Substitutions in a minibinder against a Pseudomonas DUF2441 protein

The site on this DUF2441 domain-containing protein from Pseudomonas poses a mixed chemical problem. A loop and a strand present hydrophobic side chains among polar backbone groups, while a nearby helix carries positively charged arginines. A binder has to cover the greasy surface while paying for any water it strips from the polar groups.

Target sequence: MSDIKEMIVYHAAPIMLGEGGIILPGNWGRMLKRYTDVSAVLLRESILESVRALRFPEKPSRMTSLFAIESLDAAIAYRDSNCPHNLIYELIVDDSDLTIHRGDYSFSMPPGQYLLDGLHQMAEMYWSEQPAEFVELVIPGPGKVMRVVG

Starting minibinder, 93 residues: SNMRYSDFNPEDREAFEKIVALAKAALANDLDRDLLYAIFDEVLFYRRDHEPTPSFSAYLDVAGNYSIYAGSLGKEEAREAMEQLREIMERIL

Predicted structure:
Amino acid sequence: MSDIKEMIVYHAAPIMLGEGGIILPGNWGRMLKRYTDVSAVLLRESILESVRALRFPEKPSRMTSLFAIESLDAAIAYRDSNCPHNLIYELIVDDSDLTIHRGDYSFSMPPGQYLLDGLHQMAEMYWSEQPAEFVELVIPGPGKVMRVVG
Amino acid sequence: SNMRYSDFNPEDREAFEKIVALAKAALANDLDRDLLYAIFDEVLFYRRDHEPTPSFSAYLDVAGNYSIYAGSLGKEEAREAMEQLREIMERIL
Repeated sequence: MSDIKEMIVYHAAPIMLGEGGIILPGNWGRMLKRYTDVSAVLLRESILESVRALRFPEKPSRMTSLFAIESLDAAIAYRDSNCPHNLIYELIVDDSDLTIHRGDYSFSMPPGQYLLDGLHQMAEMYWSEQPAEFVELVIPGPGKVMRVVG
Repeated sequence: SNMRYSDFNPEDREAFEKIVALAKAALANDLDRDLLYAIFDEVLFYRRDHEPTPSFSAYLDVAGNYSIYAGSLGKEEAREAMEQLREIMERIL
């Protein structure tokens, strides 16, 4: 029997998703590419990707990944704070050949920094440090919808 | 939320009907991703260029979520998502 390399993760989505459906990675990146104005979110994401590409090229890009949370309780906390109308789905992800990154989605910057310096330092920390409280998974692969759980 | 169509001003109504037409076009054209993204683009450009009423703003959020997410789904799931969007929006007409 081959080694099982599947993980159960939790994904908040704003639409109805059917059991057995496949979510492809990269939705966030496709959305960011369509921004029509300057935004703090776009600036942050641009710096995150620039730092990744230059300094951490082995890490999965946020632009081409699926985002999920490791525990249901954390997913509920995330949903309630950031997207209260979203449903939470249990997904199965085959991680056999994936490099998955655990990132700190608080995007905290050190105090006393100019904005661009602070964002670059935040991006370095995002790719290099282990998060403690606000943990998201950056998954460069698809997820299979198992059921609605919250 | 479920907003009343009578609350829309003429610009909002025109954009609303365009989004419904694009959703129908996507369903008729095998969920062509360009048509799915045209819905998302309509949402973004309308918000950039206009001030949607609160009633319409809620529908713009729904349309944006469904259209961009459908582009990340398999064909059958994308069809279901677009059918849901069309039903949600047509319910008010």

All structures and binding outcomes here are computed by a predictive model, and none is measured in an experiment.

At the start, binder helix 2 lies against target M31, R34 and T36. Helix 3 runs from target P14 and I15 toward L24, N27 and R30, and the following loop and helix 4 meet target L17, G21 and I23. Each step modifies the best design so far, called the reference, and is compared with it. Substitutions always refer to the binder.

1. Y69N with G74D is predicted to be beneficial. In helix 3, Y69 hydrogen-bonds to target H11 and covers A13, P14 and I15; the smaller asparagine keeps I15 and bonds to target N27. In the loop, glycine only grazes target I22, whereas D74 rests against it and forms a backbone-to-backbone hydrogen bond. Binder Y37 and E77 also gain hydrogen bonds, to target R30 and the G18 backbone respectively. Pairing with the target strand may explain the gain, though neither substitution is isolated. Both enter the reference.

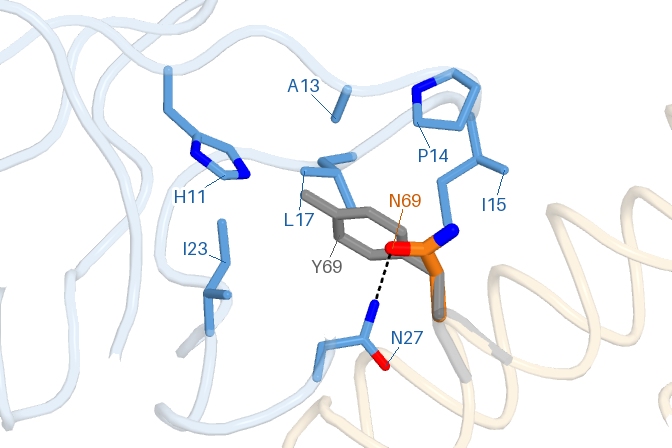
Y69N near target H11, I15 and N27, with the old side chain gray, the new one orange and target residues blue. Each close-up shows one of several predicted models, with close polar atoms joined by dashes; a bond that most other predictions lack is treated as absent in the text.

2. Y37F, N69D and A81P are expected to hurt greatly, and the model cannot place the variant reliably. Phenylalanine lacks the hydroxyl available to Y37 for bonding to target R30, aspartate brings a charge beside target I15, and proline may distort helix 4. Any of these could contribute. The reference stands.

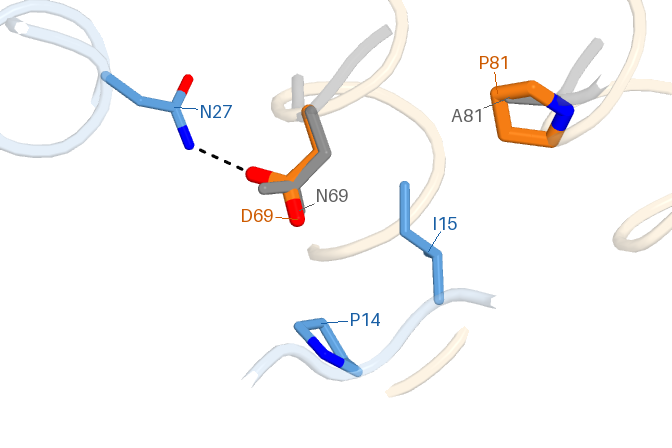
N69D and A81P with target P14, I15 and N27.

3. The variant with R48H and E77N is inferior by the score and is dropped. Position 48 in helix 2 trades contact with target T36 for a hydrogen bond to target D37. In helix 4, E77 lies against target L17 and G21 and bonds to the G18 backbone, while the shorter asparagine hardly reaches that region. Binder L44 also loses target T36. The new bonds, including one from binder D74 to the target I22 backbone, apparently do not offset the pair's cost.

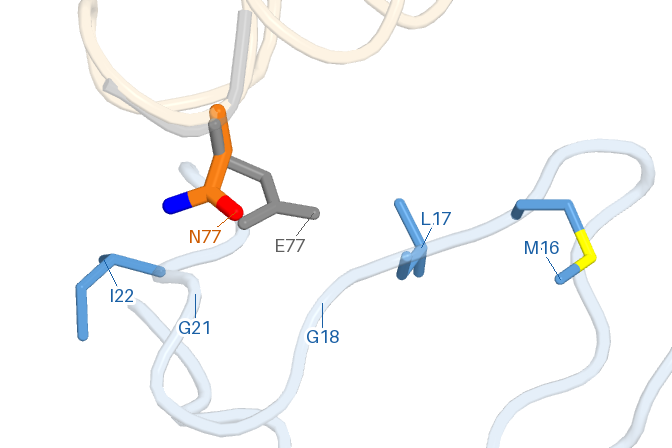
E77N with target L17, G18, G21 and I22.

4. L44E, Y66M and N69E are predicted to be strongly deleterious, leaving no dependable bound structure. In the reference, which is retained, L44 touches target R34 and T36, while Y66 and N69 both meet target I15. Removing an aromatic ring and adding a carboxylate around that hydrophobic side chain is a plausible cause, although L44E may share the blame.

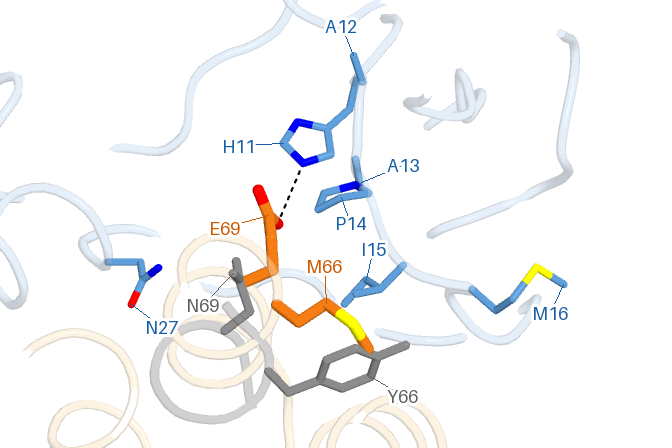
N69E and Y66M with target P14, I15, M16 and N27.

5. Together, L44G, N65R and S72E are far inferior by the score and are discarded. S72, at the end of helix 3, pairs its backbone with target L24 and hydrogen-bonds to N27 and R30. Glutamate may be too long for that niche, despite the nearby positive charge. Glycine could also loosen helix 2, and arginine adds bulk beside target P14. The variant's placement is too uncertain to show which matters.

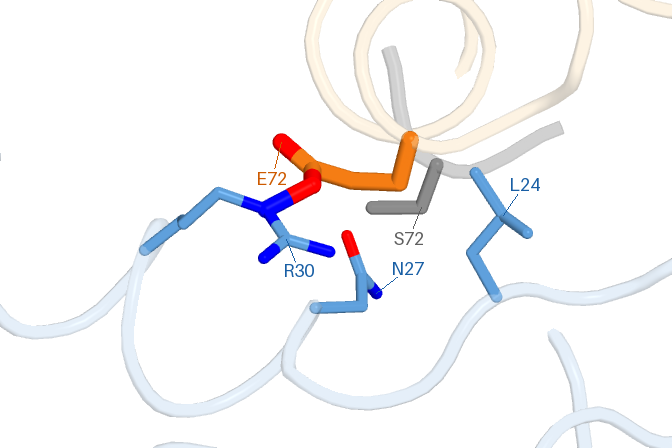
S72E with target L24, N27 and R30.

6. Y66K plus I68V is expected to hurt badly, so neither is kept. In the reference, these helix 3 residues cover target I15 and M31 respectively; the variant yields no trustworthy complex. Lysine replaces a broad ring with a flexible charged chain, and valine shortens the reach toward M31, so poorer hydrophobic coverage is a reasonable inference.

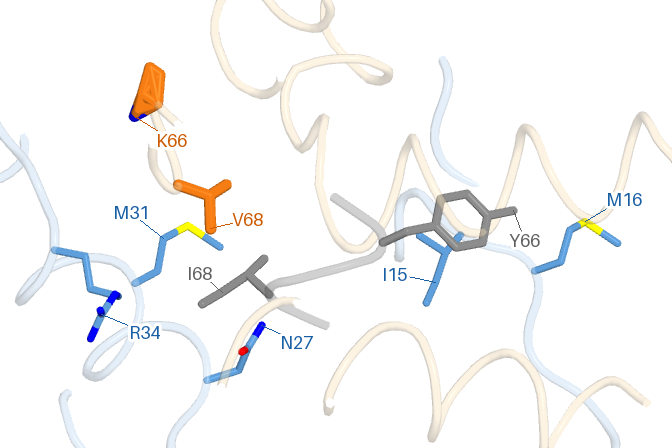
Y66K and I68V laid onto the earlier design's pose, with target I15, M16 and M31.

7. Y37D, F40Y and N65D are expected to help. In helix 2, the hydrogen bond from Y37 to target R30 gives way to salt bridges from D37 to both R30 and R34. Y40 stays against target R34 but leaves M31, and D65 keeps the contact with target P14. Binder I68 gains a backbone hydrogen bond to target R30, while L44 loses target T36. Charge pairing with the arginines is the likeliest explanation, but the effects are not separated. All three substitutions are carried forward.

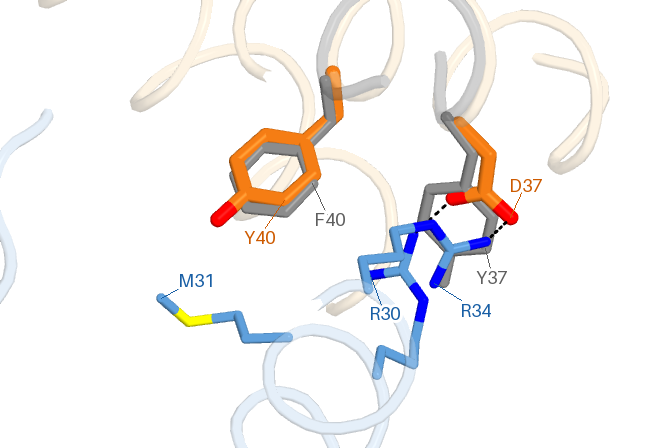
Y37D and F40Y with target R30, M31 and R34.

8. Combining L73V, E77I and A81G is predicted to be highly deleterious. Loop residue L73 spans target L17 and I23, whereas valine reaches only I23. I77 sits by target G18 and G21 without the glutamate's hydrogen bond or L17 contact, and G81 loses a faint touch on target I15. Uncovering L17 and putting a flexible glycine in helix 4 may both be costly. The reference is unchanged.

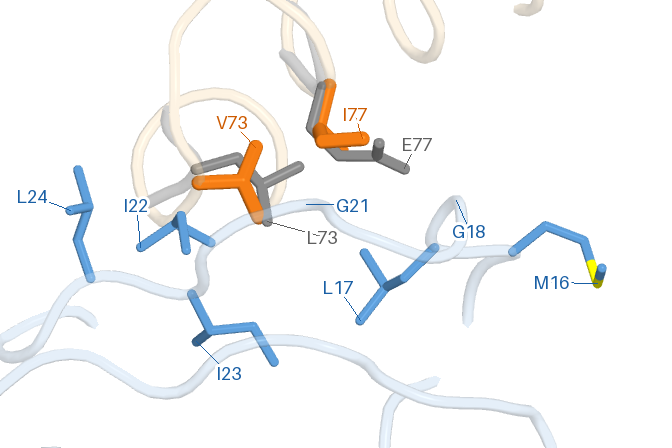
L73V and E77I with target L17, G18, G21 and I23.

9. With F45Y, I68H and L73M, the design is far inferior by the score and is set aside. No clear binding mode emerges. In the reference, F45 meets target T36, I68 meets target R30 and M31, and L73 meets target L17 and I23. A polar histidine may suit M31 poorly, and methionine may not reproduce the fit of the branched leucine.

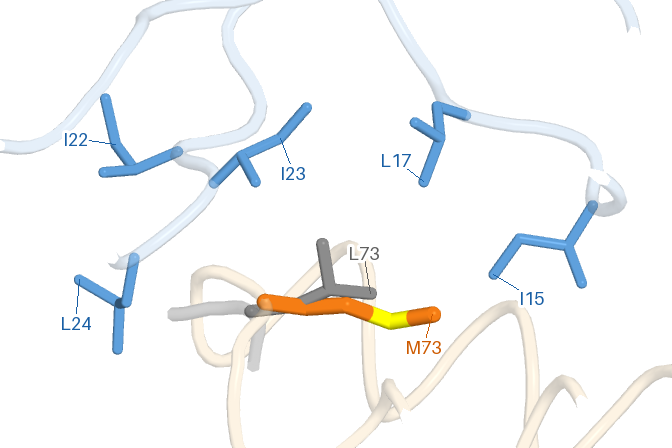
L73M laid onto the earlier design's pose, with target L17 and I23.

10. R33M, I68M and L73P are expected to hurt severely and are not adopted. Methionine at 33 removes a positive charge close to target R30, which in principle relieves repulsion. However, I68M changes the shape presented to target M31, and proline constrains the loop between binder S72 and D74, both of which pair with the target backbone. These costs are conjectural because the variant has no reliable docked structure.

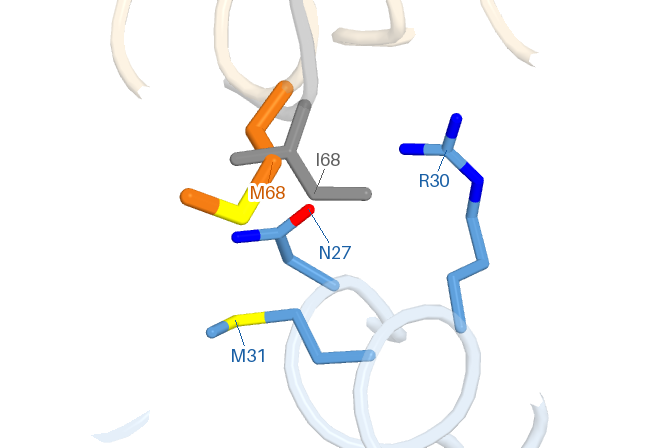
I68M laid onto the earlier design's pose, with target N27, R30 and M31.

11. The set Y66L, I68V and E77G is predicted to be very deleterious, and the reference holds. The binder's position again becomes uncertain. As in step 6, the ring beside target I15 is lost and the side chain at target M31 shrinks; keeping position 66 hydrophobic does not rescue this combination. Glycine also removes the side chain that reaches target G18 and may weaken helix 4.

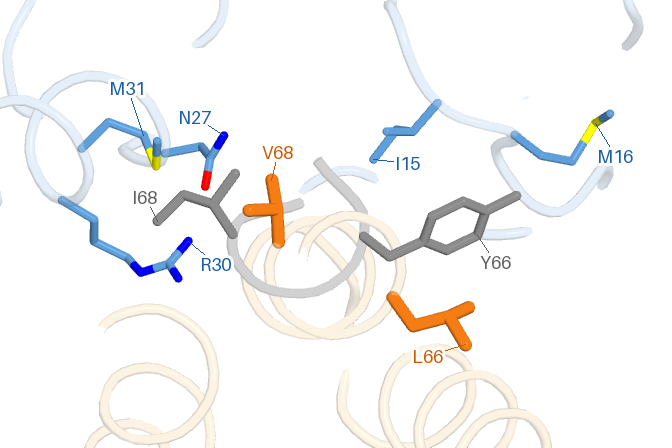
I68V and Y66L with target I15, M16, R30 and M31.

12. D37H, F45Y and D65E give a design that is much inferior by the score and is rejected. Mostly neutral histidine is unlikely to replace the salt bridges from binder D37 to target R30 and R34. The other substitutions add a hydroxyl near target T36 and lengthen the acid at target P14. Lost charge pairing would fit step 7, but there is no credible complex to inspect.

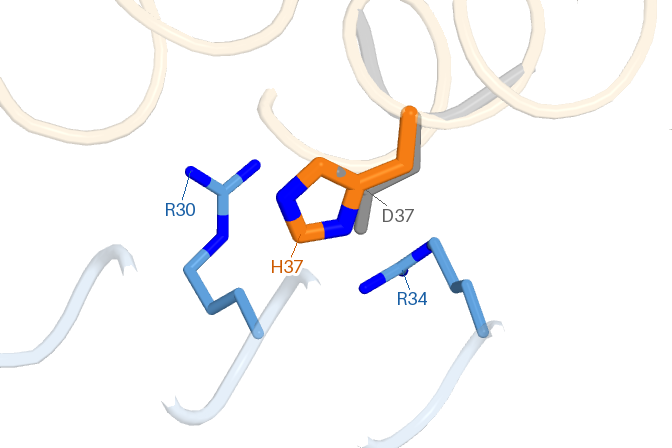
D37H laid onto the earlier design's pose, with target R30 and R34.

13. L44K and A81G are expected to hurt a great deal, and neither goes forward. Leucine leans on target R34, while lysine only skims R34, Y35 and T36. G81 again gives up its light contact with target I15. Elsewhere, binder S72 loses its hydrogen bonds to target N27 and R30, although Y40 and R48 gain contacts with target M31 and T36. Repulsion from R34 or a less stable helix 4 could underlie the shift.

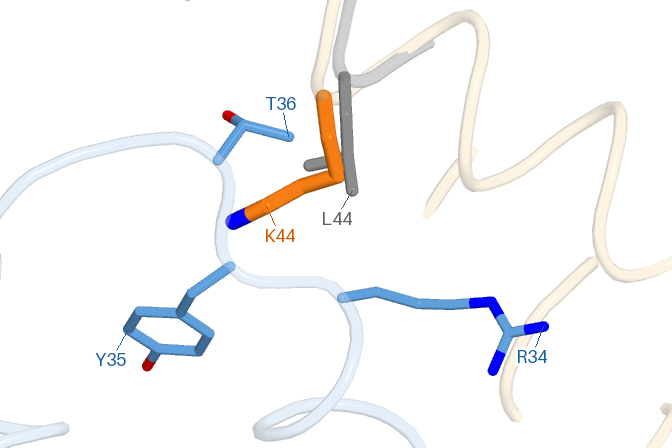
L44K with target R34, Y35 and T36.

14. A15F, Y59F and E77A make the design superior by the score, and it becomes the reference. Binder positions 15 (helix 1) and 59 (helix 3) have no persistent target contact before or after. A77 gives up the hydrogen bond to target G18 and merely brushes G21 and I22. Meanwhile, binder Y66 gains a hydrogen bond to the target M16 backbone, and binder Q84 settles against M16. A small repacking may be responsible, but contacts at the substituted positions do not explain the gain.

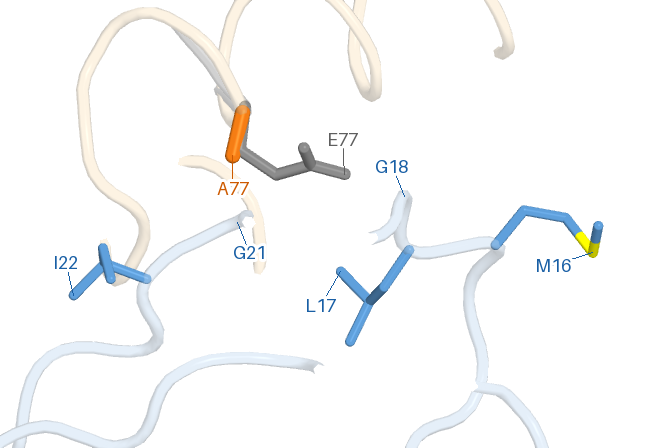
E77A with target M16, G18, G21 and I22.

15. L44A, D65N and N69Y are predicted to be about neutral, so the reference stays. Alanine loses target R34, and position 65 remains on target P14. N69, which by now touches only target P14 and I15, becomes a tyrosine that also bonds to target H11 and reaches A13, L17 and I23. Gains and losses may cancel, or each may be small. A broader footprint at one position does not guarantee a better design.

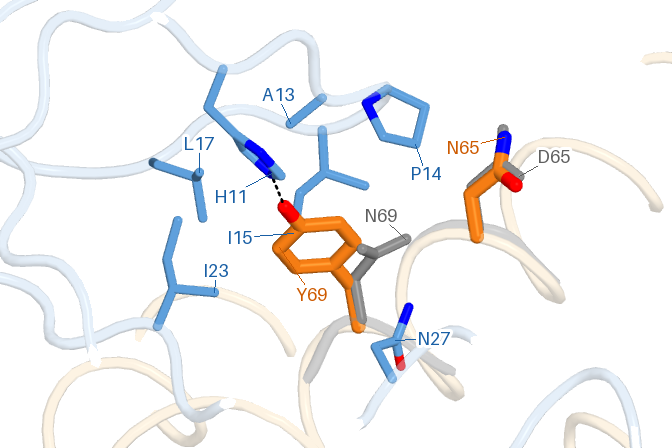
N69Y and D65N with target H11, P14, I15, L17 and I23.

16. R33T, D37K and N69G are predicted to be severely deleterious and are left out. The binder adopts a different pose: T33 and K37 leave the target arginines for P14 and I15, while G69 moves from that loop to the fringe of target N27 and M31. Reversing the charge that faces R30 and R34 plausibly drives the rearrangement, though glycine in helix 3 and the threonine may contribute.

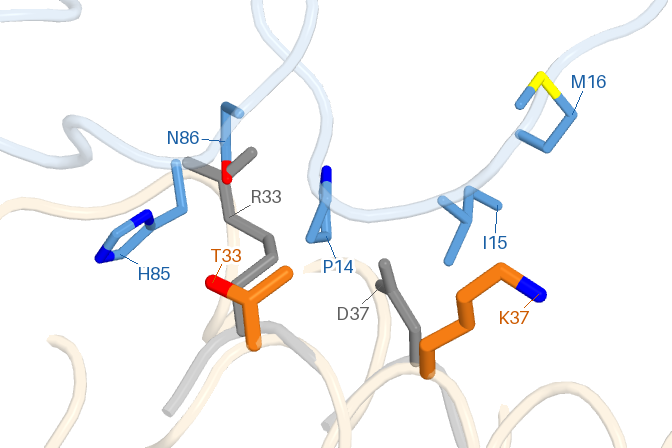
D37K and R33T, with the old binder laid onto the new pose, near target P14, I15 and M16.

The best design is the reference from step 14, carrying A15F, Y37D, F40Y, Y59F, N65D, Y69N, G74D and E77A. It is far superior to the start by the score, and its interface is predicted with confidence.

Final sequence: SNMRYSDFNPEDREFFEKIVALAKAALANDLDRDLLDAIYDEVLFYRRDHEPTPSFSAFLDVAGDYSINAGSLDKEAAREAMEQLREIMERIL

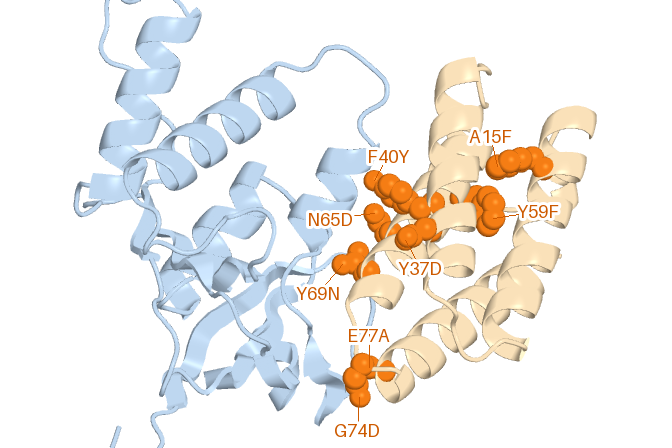
The whole final complex, with the target pale blue, the binder pale orange and side chains that differ from the start as orange spheres.

The predictions favor a binder that meets target R30 and R34 with acids, here D37 and D41, supported by an aromatic residue at 40. On the hydrophobic surface they favor Y66 against target I15, I68 against target M31, and L73 across target L17 and I23. They also favor a small polar S72 and a loop, here with D74, that pairs with the backbone of target L24 and I22. Other binder positions allow some choice: asparagine or aspartate at 65, asparagine or tyrosine at 69, leucine or alanine at 44, and glutamate or alanine at 77.

The predictions disfavor designs with lysine facing the target arginines, acids at 69 or 72, replacements at 66, 68 or 73, or new glycines and prolines in the interface helices. Because every step combines substitutions, these preferences are inferred from combinations and remain unproven for any single position.